# Minibinder design against a VOC domain-containing protein

The target was a VOC domain-containing protein, possibly just one domain of it.

Target sequence: MGLLHHIEIYVSDLKRSAEFWGWFLSELGYTPYQQWEEGCSWKLGDTYLVFVQAKEKHMDVPYHRCRVGLNHLAFHANSREQVDELTVKVRSKGMNVLYKEKHPFAGGENYYALFFEDPDRIKVELVAP

The starting design was a 76-residue minibinder with three helices.

Starting sequence: QRDLSFLSPAEREMLRQIIARRDEGLKKMEQLLAKAEAAGEEFTPGSPAYKEFARIRKKYPYTPEEIAVLEKLREQ

Folding the sequences together gives this model.
Amino acid sequence: MGLLHHIEIYVSDLKRSAEFWGWFLSELGYTPYQQWEEGCSWKLGDTYLVFVQAKEKHMDVPYHRCRVGLNHLAFHANSREQVDELTVKVRSKGMNVLYKEKHPFAGGENYYALFFEDPDRIKVELVAP
Amino acid sequence: QRDLSFLSPAEREMLRQIIARRDEGLKKMEQLLAKAEAAGEEFTPGSPAYKEFARIRKKYPYTPEEIAVLEKLREQ
Repeated sequence: MGLLHHIEIYVSDLKRSAEFWGWFLSELGYTPYQQWEEGCSWKLGDTYLVFVQAKEKHMDVPYHRCRVGLNHLAFHANSREQVDELTVKVRSKGMNVLYKEKHPFAGGENYYALFFEDPDRIKVELVAP
Repeated sequence: QRDLSFLSPAEREMLRQIIARRDEGLKKMEQLLAKAEAAGEEFTPGSPAYKEFARIRKKYPYTPEEIAVLEKLREQ
């Protein structure tokens, strides 16, 4: 069984990213897993996400989701109701919702999803069954 | 502001109404969340604020015609 075991993401400001991802992942049922001076992680079941502080020498070229590499991360929502709940919370926190004119159908008429950005402008998707 | 010339005048008016209705519903739900947070109340399925959020959400479903207009936007 070749399920995803973990992802490790380098971030520009670990404190800021940990606030964002800690909140978002906890809303999805993740719990804190590892924490050390340069990084932290959250786990749900057997899969975990790790965020690590990028070193200064690697911050001269900022992340951009349209360059070769990671475009976005997508997470399961339990329901369309949960997508709407998180949309409200994301907006109330001043986070940047993407594709506002098409929301919640930016992925198509049978695809109910929220798209928004983390602090490094990584695209984050929450999609209902 | 995007170029909307690919939509008919009727479709553009429908889009305006879709956006206005969505924004009104989102504002009501944001106010419920803010009130619950100010009161130190949880926003969970059993709470009064969450029940009202769910009620507001059910009141404004999208029609098939509205979904079709939103789909035209996605295609652009």

The target's site ran from E81, D84 and E85 past V88, K89 and R91, all helical, to K100 through K102 and a loop spanning H103 to E109. All structures and binding outcomes here were computational estimates, and none was measured. Each step altered the parent, meaning the best binder design so far.

## Step 1: M to I at position 29

M29, in the binder's first helix, lay against target V88. As a variant of the parent, the I29 design was predicted to be a weaker binder and was dropped. It had no reliable pose, but branching near the backbone may have suited this spot less than flexible methionine.

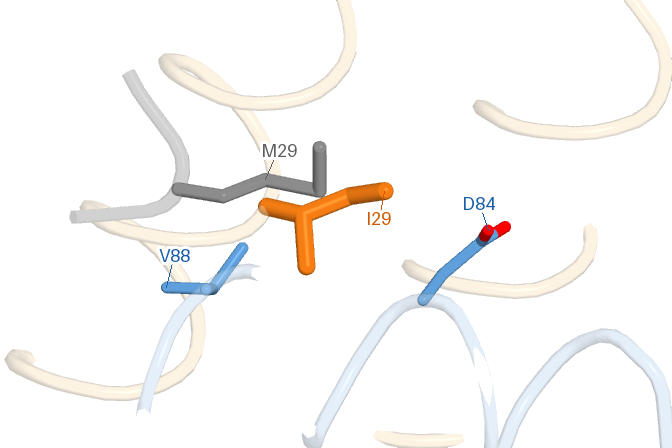
M to I at position 29 near target D84 and V88, with the old side chain gray, the new one orange and target residues blue. These views use one predicted model apiece and draw its polar contacts as dashes; a bond that most other predictions lack is treated as absent in the text.

## Step 2: F to W at position 53

F53, in the second helix, rested on target D84 and E85. Tryptophan appeared to impair predicted binding, so the parent stayed. No dependable placement emerged, and the larger ring may have been hard to accommodate.

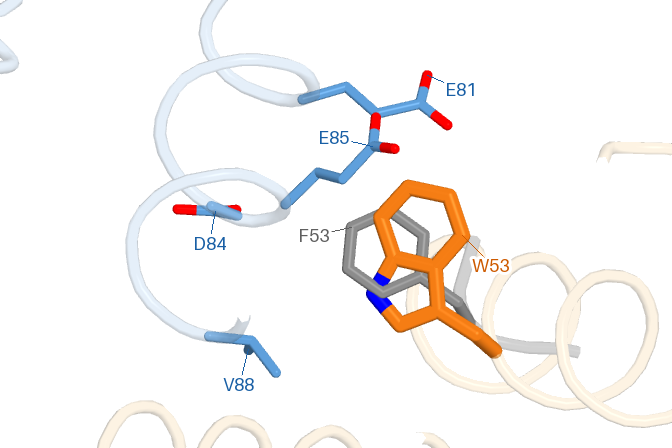
F to W at position 53, with target E81, D84, E85 and V88.

## Step 3: M to L at position 29

This substitution again replaced the methionine touching target V88. Against the parent, it was predicted to leave a poorer binder, with an uncertain pose, and M29 was kept. Since both branched replacements lost ground, shape probably mattered beyond hydrophobicity.

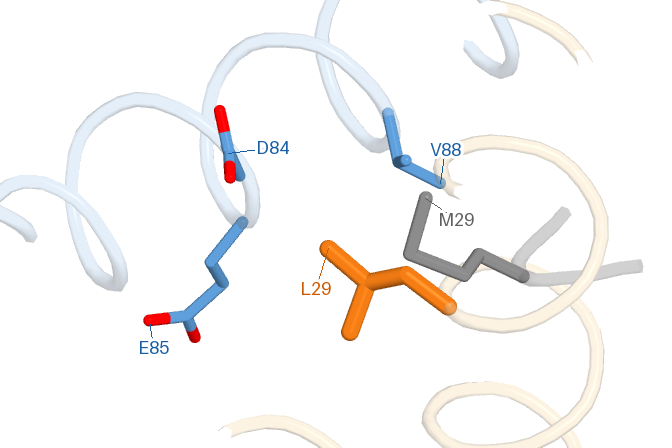
M to L at position 29, with target D84, E85 and V88.

## Step 4: Q to R at position 17 and A to K at position 54

Q17, in the first helix, had no lasting target contact, while A54, in the second, only grazed target E81. The double variant was predicted to be a far stronger binder and became the parent.

R17 also made no steady contact, but K54 packed against E81. Binder R22 gained a hydrogen bond to the target's E101 backbone and contact with H103. A longer, positive side chain plausibly suited the acidic patch, though neither substitution was tested alone.

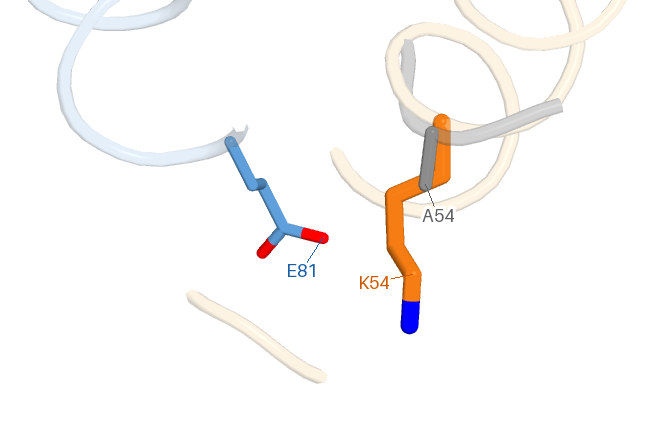
A to K at position 54, with target E81.

## Step 5: F to L at position 53

Here leucine replaced the ring lying across target D84 and E85. It appeared to impair predicted binding severely and was discarded. The model could not place the variant confidently. With both larger and smaller replacements faring worse, phenylalanine's size and flat face seemed to matter.

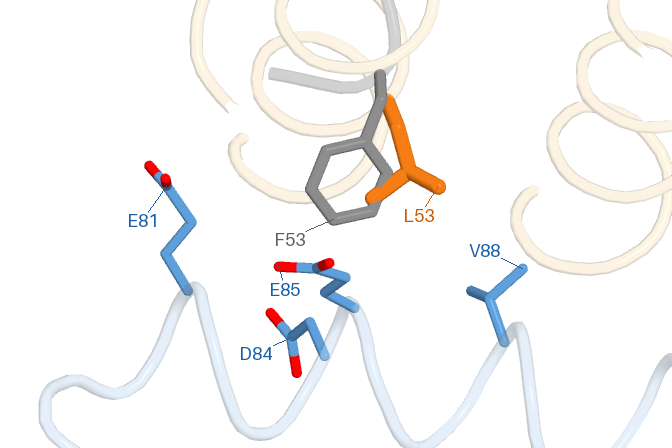
F to L at position 53, overlaid on the earlier design's pose, with target E81, D84, E85 and V88.

## Step 6: K to R at position 54

K54 packed against target E81. Arginine was predicted to leave binding essentially unchanged, so lysine stayed. R54 kept the packing and formed a salt bridge with E81, as did binder R57. Surface salt bridges often barely repay the cost of displacing water, which may explain the tie.

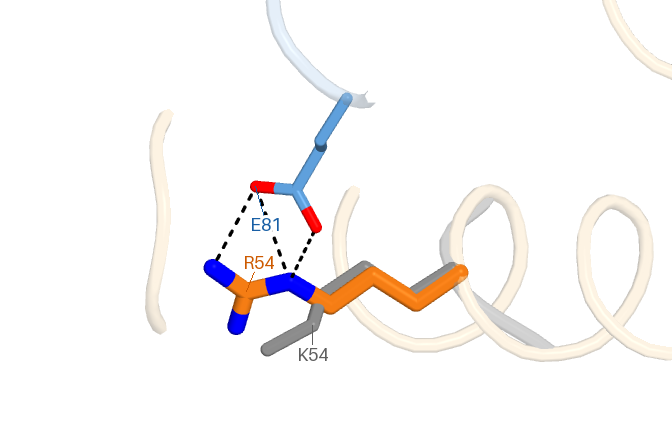
K to R at position 54, with target E81.

## Step 7: R to Q at position 2 and F to K at position 53

R2, in the binder's opening loop, formed a salt bridge with target E101, and F53 covered D84 and E85. The variant was predicted to be a much weaker binder and was set aside, with no trustworthy pose. Lysine's charge may have been a poor trade for ring packing, even beside acids, but the two effects could not be separated.

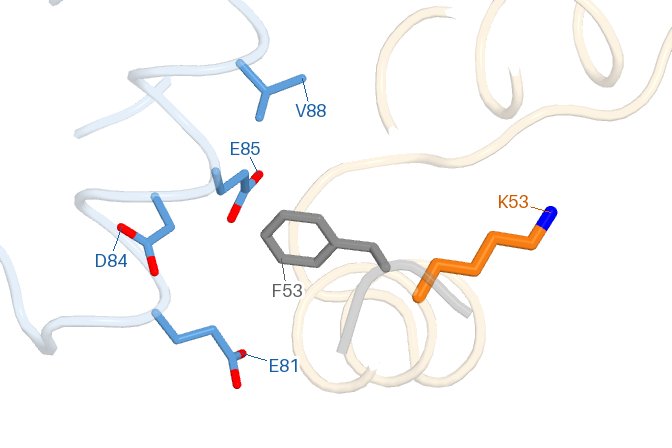
F to K at position 53, overlaid on the earlier design's pose, with target E81, D84, E85 and V88.

## Step 8: F to R at position 53 and R to T at position 74

F53 contacted target D84 and E85, while R74, in the third helix, lay along target G107 and G108. The pair appeared to impair predicted binding sharply and was not kept. Its pose was unresolved. Losing the ring, shortening the reach to the glycines, or both could have been responsible.

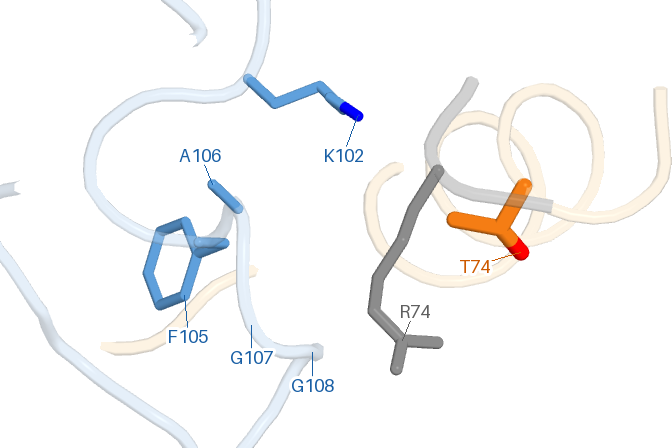
R to T at position 74, overlaid on the earlier design's pose, with target K102, F105, A106, G107 and G108.

## Step 9: L to M at position 33 and R to L at position 74

L33, in the first helix, touched target V88 and K89, and R74 touched G107 and G108. Together the substitutions were predicted to leave a far poorer binder, and the parent stood. No clear pose emerged. Exposed glycine backbone may favor a long polar neighbor, although position 74 was never changed alone.

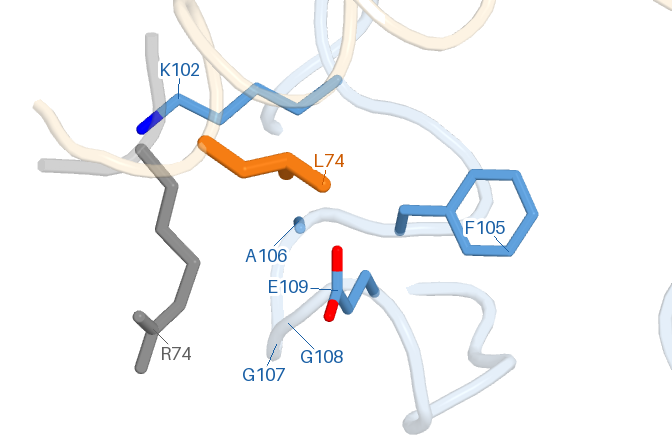
R to L at position 74, with target K102 and F105 through E109.

## Step 10: E to I at position 30 and R to M at position 57

E30, in the first helix, contacted target V88 and formed a salt bridge with R91. R57, in the second, contacted target E81 and formed one with D84. The variant was predicted to be a much weaker binder and was dropped. It lacked a reliable pose, perhaps because hydrophobic replacements could sustain neither charge pair.

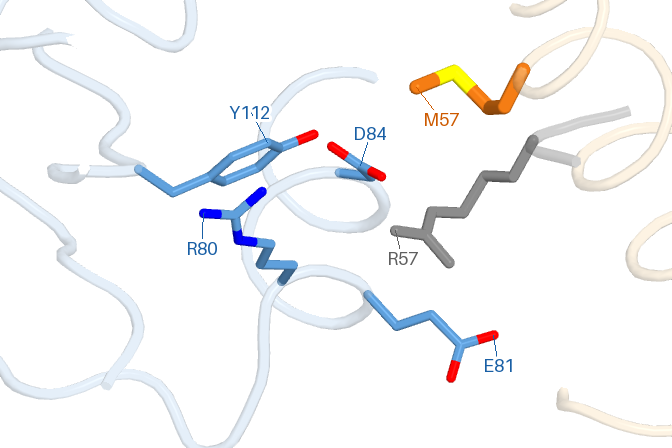
R to M at position 57, with target R80, E81, D84 and Y112.

## Step 11: F to E at position 43 and R to H at position 57

F43, in the loop after the first helix, leaned on target K89, while R57 touched E81 and paired with D84. These substitutions appeared to impair predicted binding greatly and were not carried forward. The placement was uncertain. Glutamate gave up aromatic packing, and histidine is shorter than arginine and mostly neutral, so either might have hurt.

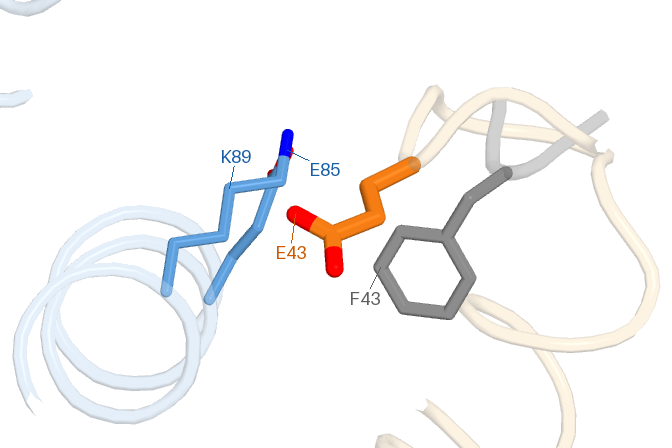
F to E at position 43, overlaid on the earlier design's pose, with target E85 and K89.

## Step 12: R to L at position 22

R22, in the first helix, hydrogen-bonded to the target backbone at K100, E101 and H103, and lay against H103. Leucine was predicted to leave a far poorer binder, so R22 remained. No convincing pose was found. A leucine side chain cannot donate hydrogen bonds, which likely cost the binder an anchor.

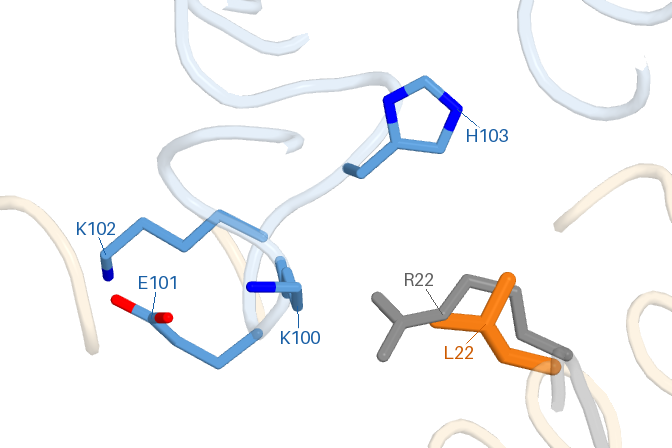
R to L at position 22, with target K100, E101, K102 and H103.

## Step 13: L to Y at position 26

L26, in the first helix, touched only target R91. The tyrosine variant was predicted to be a stronger binder and became the parent.

Y26 packed against target T87, V88, R91 and H103 and hydrogen-bonded to D84 and H103. Binder L70 regained contact with target F105, while R22 lost its bond to the E101 backbone. The ring probably filled space that leucine left open, with its hydroxyl linking the target's helix and loop.

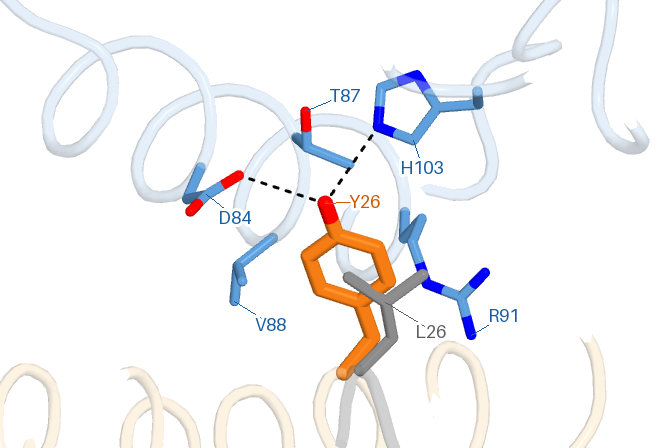
L to Y at position 26, with target D84, T87, V88, R91 and H103.

## Step 14: L to I at position 70

L70, in the third helix, rested on target F105. Isoleucine appeared to improve predicted binding and was carried forward. I70 touched target K102 as well as F105, and binder Y26 now also packed against target D84. Moving the branch point may have fitted the side chain better between the ring and the lysine's hydrocarbon stem.

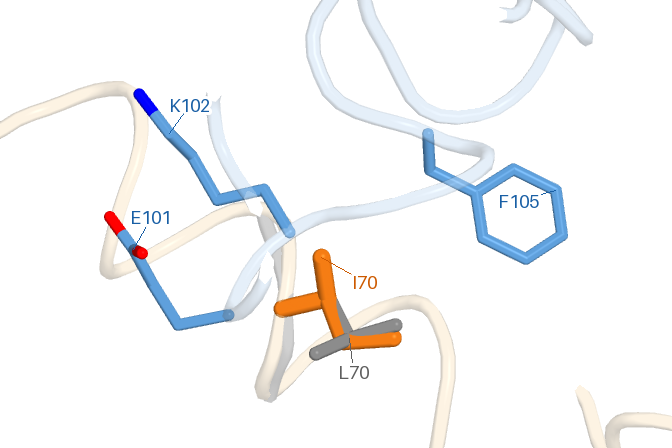
L to I at position 70, with target E101, K102 and F105.

## Step 15: Y to R at position 26

Y26 contacted target D84, T87, V88, R91 and H103, hydrogen-bonding to D84 and H103. Arginine was predicted to leave a much poorer binder and was rejected. The pose was doubtful. Arginine lacks tyrosine's rigid ring and may have been repelled by R91.

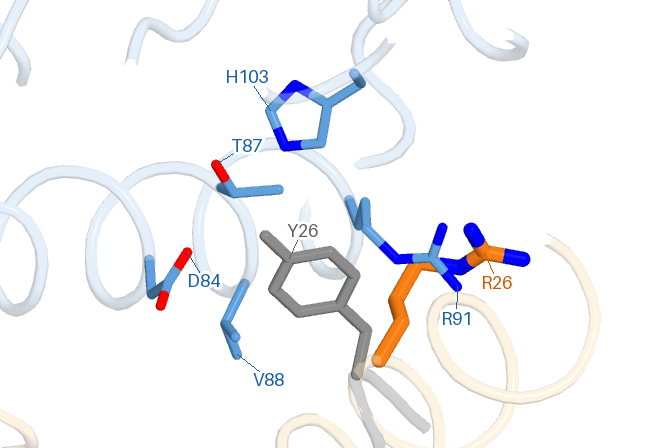
Y to R at position 26, overlaid on the earlier design's pose, with target D84, T87, V88, R91 and H103.

## Step 16: R to M at position 2

R2 formed a salt bridge with target E101. The methionine variant was predicted to bind about as well as the parent, which was retained. M2 packed against E101 instead, suggesting that this charge pair was dispensable.

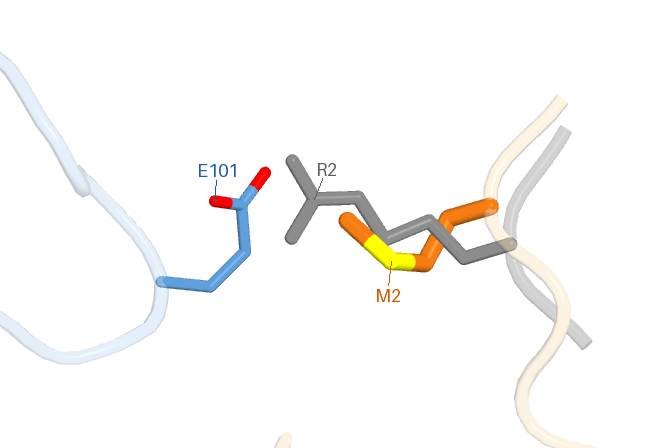
R to M at position 2, with target E101.

## Step 17: Y to A at position 26

Alanine replaced the tyrosine that spanned target D84, T87, V88, R91 and H103. It appeared to impair predicted binding severely, so Y26 stayed.

A26 only brushed R91. Binder F53 gained contact with target V88, but binder R22 no longer packed against H103, and binder D23 lost a salt bridge with R91. The tyrosine therefore seemed to support neighboring contacts as well as its own.

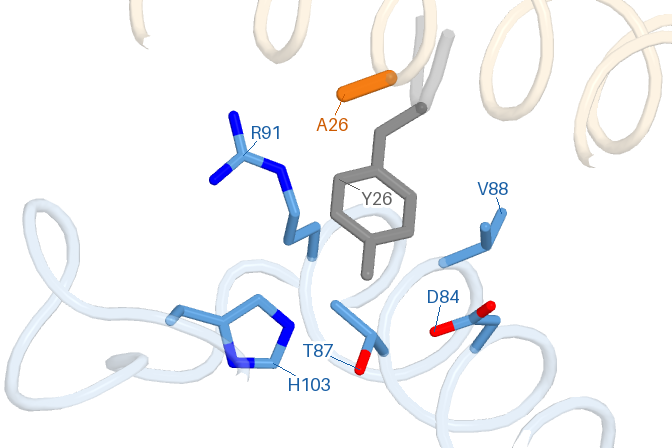
Y to A at position 26, with target D84, T87, V88, R91 and H103.

## Final design

The best design came from step 14 and carried Q to R at position 17, L to Y at 26, A to K at 54 and L to I at 70. It had a confidently modelled interface and was predicted to bind far better than the start.

Final sequence: QRDLSFLSPAEREMLRRIIARRDEGYKKMEQLLAKAEAAGEEFTPGSPAYKEFKRIRKKYPYTPEEIAVIEKLREQ

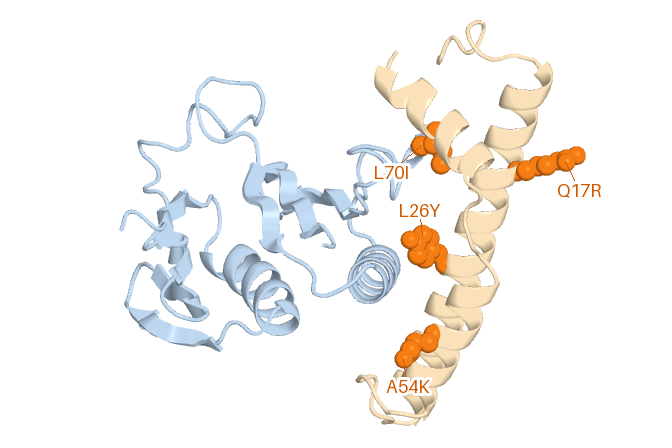
The final complex, with the target pale blue, the binder pale orange and side chains differing from the start as orange spheres.

## What this target wanted from a binder

The predictions favored tyrosine at binder position 26, packing and hydrogen-bonding between the target's helix and H103, and arginine at 22 to engage the target backbone. They preferred close hydrophobic fits from methionine at 29 on V88, phenylalanine at 53 on D84 and E85, and isoleucine at 70 on K102 and F105. Lysine and arginine served equally at 54, beside E81.

Binder E30, L33, F43, R57 and R74 also looked worth keeping, though they were changed only in paired substitutions. Binder Y50, Y62, I67 and L73 made contacts but went untested.

The predictions argued against branched residues at 29, leucine at 22, and replacing the rings at 26 or 53. Salt bridges alone were a poor guide, since neither adding one at 54 nor removing one at 2 appreciably changed predicted binding.